Side-chain replacements in a nanobody against an SprT-like protein

A cysteine, set in a helix among leucines, was the most distinctive residue of the site considered here. The target was an SprT-like domain-containing protein from a Candidatus Aminicenantes bacterium, possibly a single domain of it, and the binder was a 119-residue nanobody. All structures and effects below came from a structural model and remain plausible but untested predictions.

Target sequence: MNQKQLERKVRYWQKKLKLDHWDISCALVGDKAIEGWGFSSVQTDYLNSHMKIKDPRFYEIPEHEKEEEFERAVIHELLHCHTAALRPRKAKGIVSDEEKCVVLLERAFYDLHKEIYE

Starting nanobody: QVQLQESGGGLVQAGGSLRLSCAASGIKFPFNLWAWYRQTPGKQRERIAIIFFGGVTMYVDSVKGRFTISRDDAKNTMYLQMNSLIPEDTAVYYCNLREFSSSGVEDFWGRGTQVTVSS

Predicted complex (target, then binder):
């Protein structure tokens, strides 16, 4: 995996997630740069996000699972653009647990996309 | 509790159009997706169109290009615009709302609306 391959995956999923009008930058990072496999800094007022995705070489999982988990990490970080922009006022508890919601959403989105386009 | 009500079904000639609506009450979480399903007698219910919050859509091949799913969050309503209808589109159409929260995933269903396409 290299930076150019990451950029292609981010542009692909950015389009599928209807985030074409956002300015999305991304960096492939090493094991110690972030906890977990992805990170994003979302600026909803400026429609931009800076994503860091951990290189799949450092995922401590079987090799055949790495490609899927890498794609799910990309989708996960892009979904923060939507959840940050649509964060509900009445459901404050959901905002405090946003990561749980995004995990469930990424699973649903990836699985449904695979089911329909496979 | 979320309640869903479909409307807009009916009888139409092949080549015609219909617009289905599904109105929701009791939506608690904005992180959700809506779907249209359809079912013919003796067959499994099939999902034909999906729309996520933020407007991301997915369609099965049999309806792609003919059907358009949309949502109006201000009215808590989902729509299905069905164009170029064929007799094979005859079915009961069901509205589905899936809500995502920190406590999990919940599905809600409407009672369905009949669409009949005559040749």
């Amino acid at each position: 995996m290299n930076q150019k391959q990451l950029e292609r995956k981010v542009r692909y999923w950015q389009k599928k997630l209807k985030l074409d009008h956002w300015d999305i930058s991304c960096a492939l990072v090493g094991d110690k740069a972030i906890e977990g496999w992805g990170f994003s800094s979302v600026q909803t007022d400026y429609l931009n996000s800076h994503m860091k995705i951990k290189d799949p070489r450092f995922y401590e999982i079987p090799e055949h699972e790495k490609e899927e988990e890498f794609e799910r990490a990309v989708i996960h970080e892009l979904l923060h653009c939507h959840t940050a922009a649509l964060r509900p006022r009445k459901a404050k508890g959901i905002v405090s647990d946003e990561e749980k919601c995004v995990v469930l959403l990424e699973r649903a989105f990836y699985d449904l996309h695979k089911e329909i386009y496979e | 509790q979320v309640q869903l009500q479909e409307s807009g079904g009916g009888l139409v000639q092949a080549g015609g159009s219909l617009r289905l609506s599904c109105a929701a009450s009791g939506i608690k979480f904005p992180f959700n997706l809506w779907a249209w399903y359809r079912q013919t007698p003796g067959k499994q219910r099939e999902r034909i169109a999906i729309i996520f919050f933020g407007g991301v859509t997915m369609y099965v091949d049999s309806v792609k290009g003919r059907f358009t799913i949309s949502r109006d969050d201000a009215k808590n309503t989902m729509y299905l615009q069905m164009n170029s209808l064929i007799p094979e589109d005859t079915a009961v159409y069901y509205c589905n709302l899936r809500e995502f929260s920190s406590s999990g995933v919940e599905d809600f269903w409407g009672r369905g609306t009949q669409v009949t396409v005559s040749s």

Numbering is sequential along each chain, without an antibody scheme. Replacements always belong to the binder. Each variant was built on, and compared with, the best design so far, called the template.

Variant 1. Basically, p.Ser101Tyr pushed predicted binding downward. Neither the starting design nor this CDR3 variant settled into a reliable pose, so contacts could not explain the result. The template stayed.

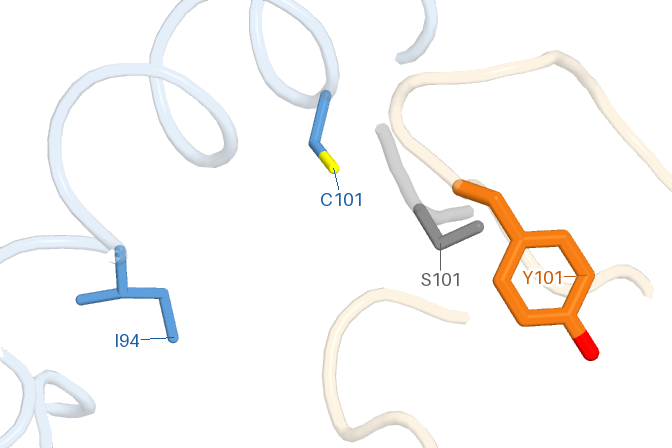
Replacement p.Ser101Tyr with target Ile94 and Cys101; close-ups show old side chains in gray, new ones in orange and target residues in blue. Only one of the repeated predictions is pictured each time, with dashes for its possible hydrogen bonds; the description keeps to bonds found in a majority of the models.

Variant 2. Per the model, p.Phe29Asn probably enhanced recognition of the target. The binder now had a credible pose, but Asn29 in CDR1 made no lasting target contact, so the benefit may have been indirect. This became the template.

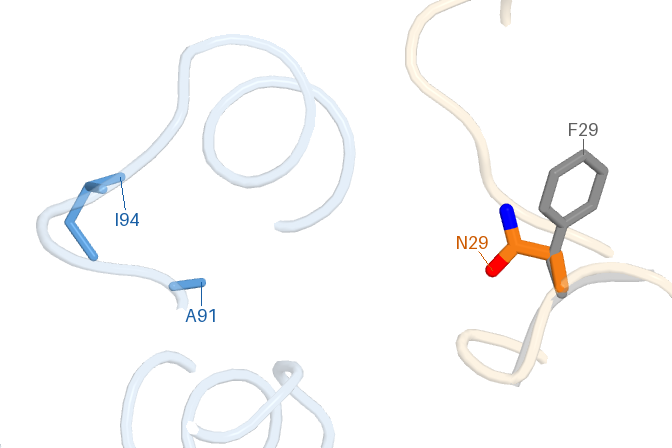
Replacement p.Phe29Asn with target Ala91 and Ile94.

Variant 3. With p.Lys28Thr/p.Phe31Tyr/p.Tyr59Val in place, the modelled target was engaged better than by the template. In CDR1, Phe31 had rested on target Thr83, Leu86, Cys101 and Leu105. Tyr31 kept all but Leu105 and added hydrogen bonds to target Glu98 and the Thr83 backbone, a plausible benefit of its hydroxyl, though one not tested alone. Position 28 still made no steady contact, and position 59 in CDR2 kept its backbone hydrogen bond to target Tyr117. All three were carried forward.

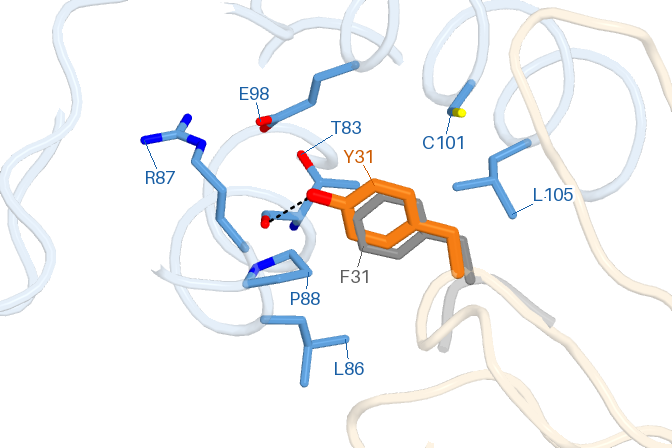
Replacement p.Phe31Tyr with target Thr83, Leu86, Glu98 and Cys101.

Variant 4. Overall, p.Gly55Pro/p.Phe100Leu/p.Ser101Lys drove predicted binding sharply downward, and no reliable pose remained. Phe100 in CDR3 had covered target Leu104, Leu105 and Ala108, a nonpolar patch that leucine might fill less well. Gly55 had only grazed target Lys18, and Ser101 target Cys101 and Leu104, but proline's rigidity or lysine's charge could also have hurt.

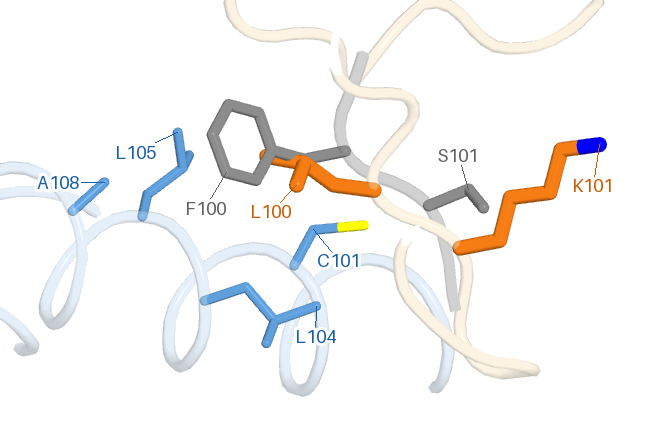
Replacements p.Phe100Leu/p.Ser101Lys with target Cys101, Leu104, Leu105 and Ala108.

Variant 5. According to the model, p.Phe100Leu/p.Gly104Ser greatly impaired recognition. The pose again became uncertain once the ring at 100 was gone. However, binder Gly104 had lightly touched target Leu104, and adding a side chain there may also have disturbed CDR3.

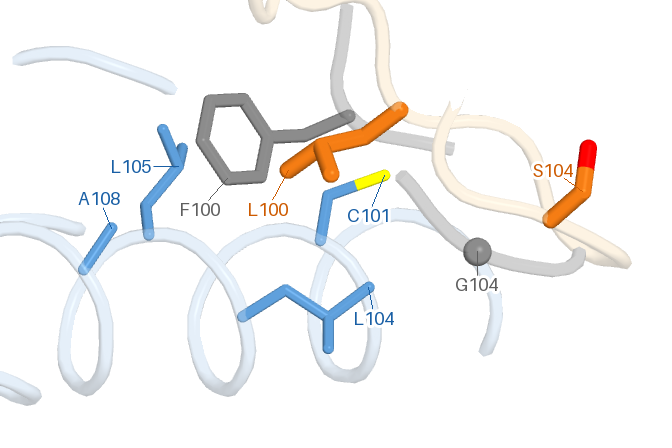
Replacements p.Phe100Leu/p.Gly104Ser, overlaid on the template's pose, with target Leu104, Leu105 and Ala108.

Variant 6. With p.Trp34Phe/p.Phe53Met/p.Ser101Thr in place, predicted engagement was far better than the template's. Like the old phenylalanine, Met53 in CDR2 lay against target His82, Leu86 and Leu105, but it exchanged Leu79 for Thr83; its flexible chain may have suited that surface. Thr101 met target Ile94, where serine had brushed Cys101 and Leu104. Position 34 made no steady contact before or after. Credit could not be divided, and all three entered the template.

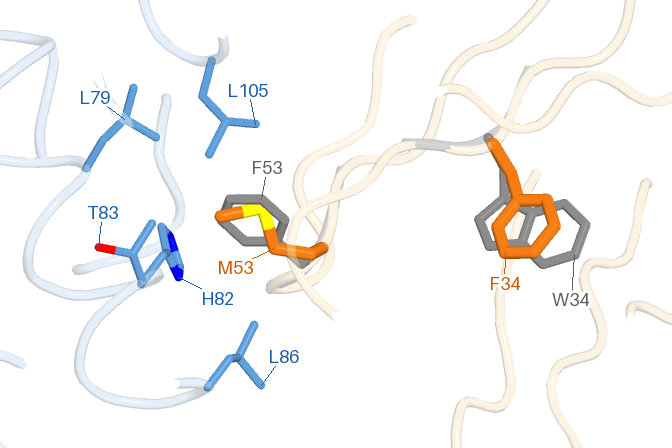
Replacements p.Phe53Met/p.Trp34Phe with target Leu79, His82, Thr83, Leu86 and Leu105.

Variant 7. In essence, p.Ile50Trp/p.Val56Thr/p.Ser102Glu sent predicted binding steeply downward, leaving no dependable pose. In CDR2, Ile50 had touched target Leu112, and Val56 target Leu17 and Lys18; the replacements added bulk and polarity, respectively. Ser102 had formed a backbone-to-backbone hydrogen bond with target Ile94 and lain against Asp97, which might repel a glutamate.

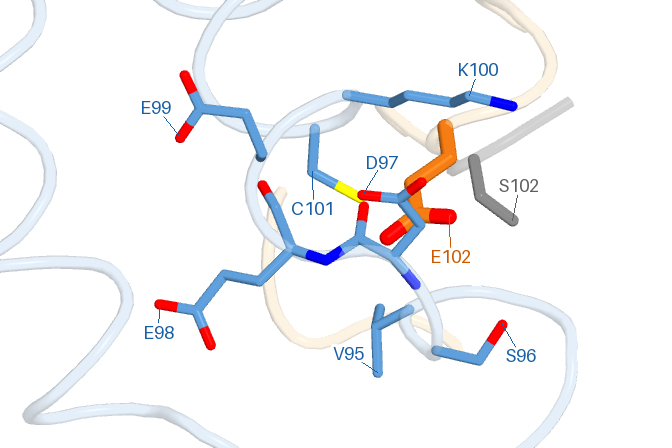
Replacement p.Ser102Glu, overlaid on the template's pose, with target Ser96, Asp97 and Glu98.

Variant 8. Per the model, p.Phe52Leu/p.Gly54Asp/p.Gly55Tyr severely weakened recognition. Phe52 had packed against target Phe109, while the glycines had skimmed target His82 and Leu86 (Gly54) and Lys18 (Gly55). Losing the aromatic pairing or crowding this CDR2 turn could explain why no clear pose survived.

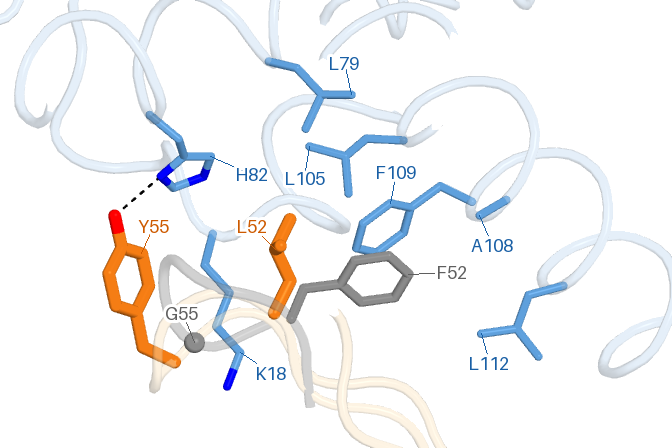
Replacements p.Phe52Leu/p.Gly55Tyr with target Lys18, His82 and Phe109.

Variant 9. With p.Asn29Asp/p.Gly54Ser/p.Phe100His in place, the modelled target was engaged far worse, with no settled pose. Histidine kept a ring at 100, but a polar one, perhaps ill suited to the target's leucines. The variant also removed Gly54 and charged position 29, which by now lay against target Ile94.

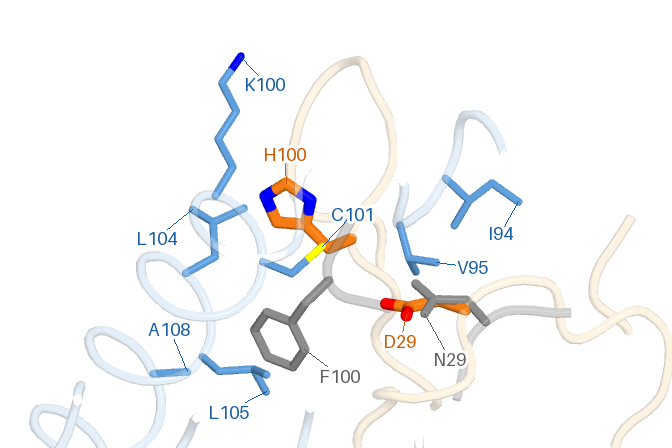
Replacements p.Phe100His/p.Asn29Asp, overlaid on the template's pose, with target Ile94, Leu104, Leu105 and Ala108.

Variant 10. Basically, p.Val56Tyr/p.Val59Leu/p.Val105Leu pushed predicted binding far downward, and the pose was no longer trustworthy. Val56 and Val105 had fitted against target Leu17/Lys18 and Leu104, respectively, where larger side chains may have lacked room. Position 59 seemed a less likely cause, since it had bonded through its backbone as both tyrosine and valine.

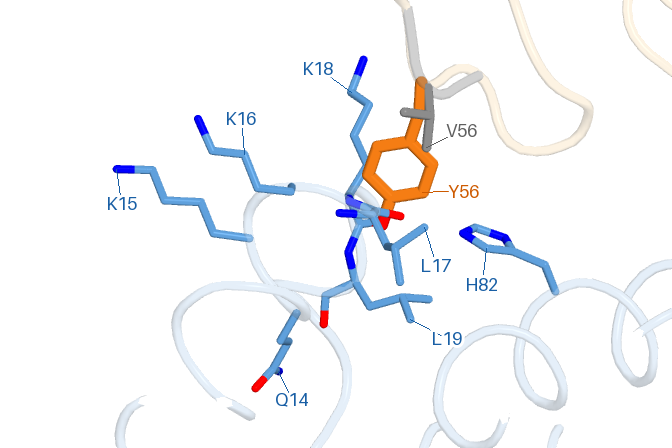
Replacement p.Val56Tyr, overlaid on the template's pose, with target Lys16, Leu17 and Lys18.

Variant 11. The model suggested that p.Tyr31Leu/p.Gly55Pro/p.Val59Asn greatly impaired recognition, and it gave no firm pose. Tyr31 had made its two hydrogen bonds while packing against target Thr83, Leu86, Val95, Glu98 and Cys101. Leucine offered neither ring nor hydroxyl, although the two CDR2 replacements clouded the attribution.

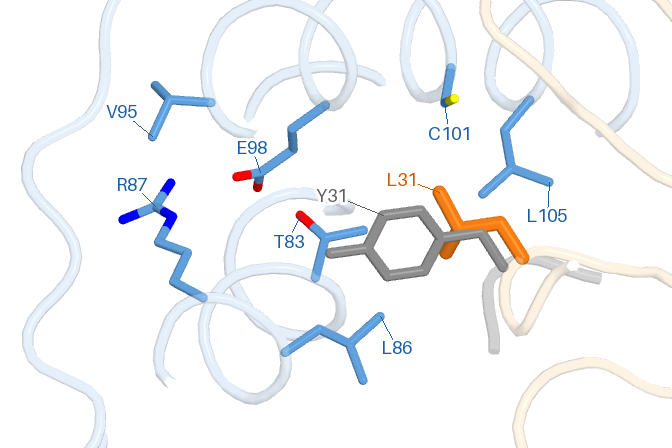
Replacement p.Tyr31Leu with target Thr83, Leu86, Glu98 and Cys101.

Variant 12. With p.Tyr31Asn alone in place, predicted engagement was far worse than the template's. Asn31 touched only target Thr83 and Leu105, both hydrogen bonds disappeared, and binder Pro30 lost its contact with target Pro88. This isolated replacement suggested that a short polar side chain could not fill the space the tyrosine had occupied.

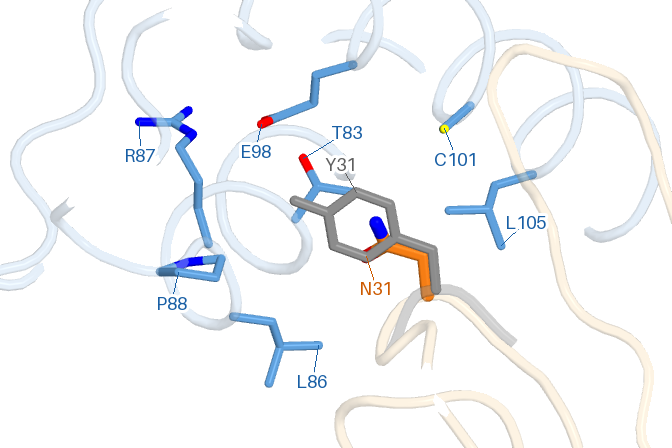
Replacement p.Tyr31Asn with target Thr83, Leu86, Pro88, Glu98 and Leu105.

Variant 13. Taken together, p.Tyr31Phe/p.Phe100Gly moved predicted binding sharply downward. Position 31 lost its hydroxyl, and position 100 its entire side chain. An earlier template had held a pose with Phe31, so uncovering target Leu104, Leu105 and Ala108 seemed the likelier reason that this variant held none.

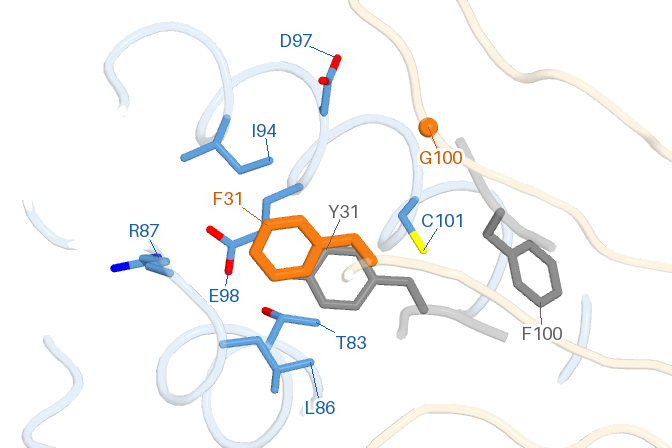
Replacements p.Tyr31Phe/p.Phe100Gly with target Thr83, Leu86, Glu98 and Cys101.

Variant 14. Per the model, p.Pro30Ile/p.Phe100Pro/p.Ser102Lys badly damaged recognition, leaving the pose unresolved. Pro30 had rested on target Leu86 and Pro88, and may have shaped CDR1. Proline at 100 both removed the aromatic ring and constrained CDR3. Lysine at 102 might have complemented target Asp97, but any such benefit was insufficient.

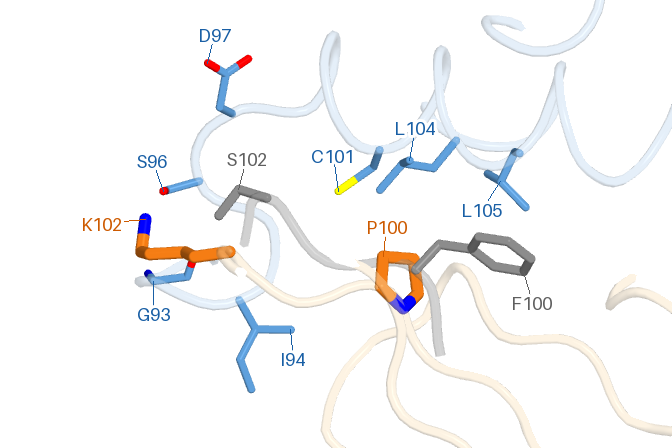
Replacements p.Phe100Pro/p.Ser102Lys, overlaid on the template's pose, with target Ile94, Asp97, Leu104 and Leu105.

Variant 15. With p.Thr28Asp/p.Phe100Leu/p.Thr101Met in place, the modelled target was engaged far worse, and no convincing pose emerged. Thr101 had packed against target Ile94 and Thr28 had grazed it, so bulk or charge there may have contributed. Leucine at 100 had now accompanied a large loss in three different combinations.

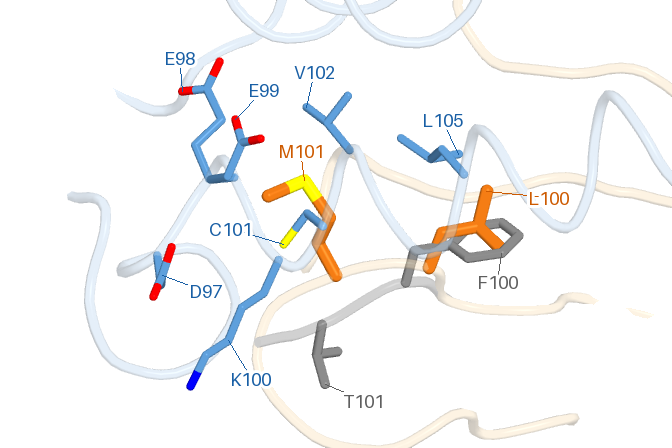
Replacements p.Phe100Leu/p.Thr101Met, overlaid on the template's pose, with target Asp97, Lys100, Cys101 and Leu105.

Variant 16. Basically, p.Asn29Ser/p.Thr101Ser pushed predicted binding upward. Ser29 only brushed target Ile94 and Val95, whereas asparagine had packed on Ile94; Ser101 kept threonine's Ile94 contact. Tyr31 lost its hydrogen bond and packing with target Glu98, and Met53 its contact with target His82. These losses did not explain the gain, though smaller side chains may have eased the fit. This became the template.

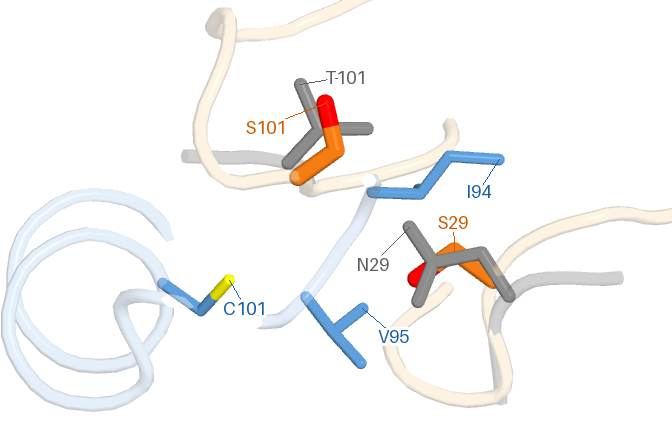
Replacements p.Thr101Ser/p.Asn29Ser with target Ile94, Val95 and Cys101.

Variant 17. According to the model, p.Phe52Thr/p.Gly54Arg/p.Met58Glu greatly impaired recognition and left no reliable pose. Met58 in CDR2 had spanned target Phe109, Leu112, His113, Ile116 and Tyr117, a largely nonpolar surface where burying glutamate would probably be costly. Phe52's ring against target Phe109 and the compact Gly54 were removed at the same time.

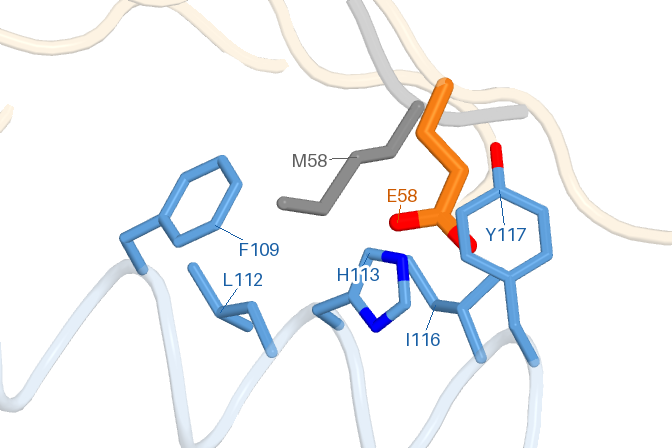
Replacement p.Met58Glu, overlaid on the template's pose, with target Phe109, Leu112, His113, Ile116 and Tyr117.

The best design was variant 16, which had a confidently modelled interface and was predicted to bind far better than the start. It carried p.Lys28Thr/p.Phe29Ser/p.Phe31Tyr/p.Trp34Phe/p.Phe53Met/p.Tyr59Val, with position 101 back at serine.

Final nanobody: QVQLQESGGGLVQAGGSLRLSCAASGITSPYNLFAWYRQTPGKQRERIAIIFMGGVTMVVDSVKGRFTISRDDAKNTMYLQMNSLIPEDTAVYYCNLREFSSSGVEDFWGRGTQVTVSS

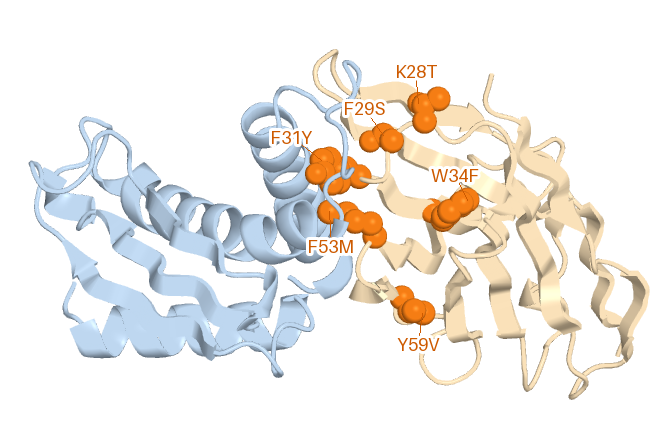
The whole final complex, with the target pale blue, the binder pale orange and side chains that differ from the start as orange spheres.

The predictions favored broad nonpolar coverage of the target's helices. Binder position 31 was best served by tyrosine, packed against target Thr83, Leu86, Val95, Cys101 and Leu105 and hydrogen-bonded to the Thr83 backbone; its bond to Glu98 appeared dispensable. Phe100 covered target Leu104, Leu105 and Ala108, and every variant replacing it fared far worse, although it was never replaced alone. Binder Ile50, Phe52, Met53 and Met58 extended the hydrophobic face across target Leu86, Leu105, Phe109 and Leu112 to Tyr117.

At the edges, the predictions favored compact residues: Pro30 against target Pro88, valines at 56 and 105, glycines at 54, 55 and 104, and serines at 29, 101 and 102. Polar anchors came from Ser102 bonding to the target loop around Ile94, the Val59 backbone bonding to target Tyr117, and framework Arg47 forming a salt bridge with target Glu115. The clearest thing to avoid was a small polar residue at 31. Combined replacements also argued, less directly, against removing the rings at 52 and 100, placing charge at 58, or enlarging the compact edge residues.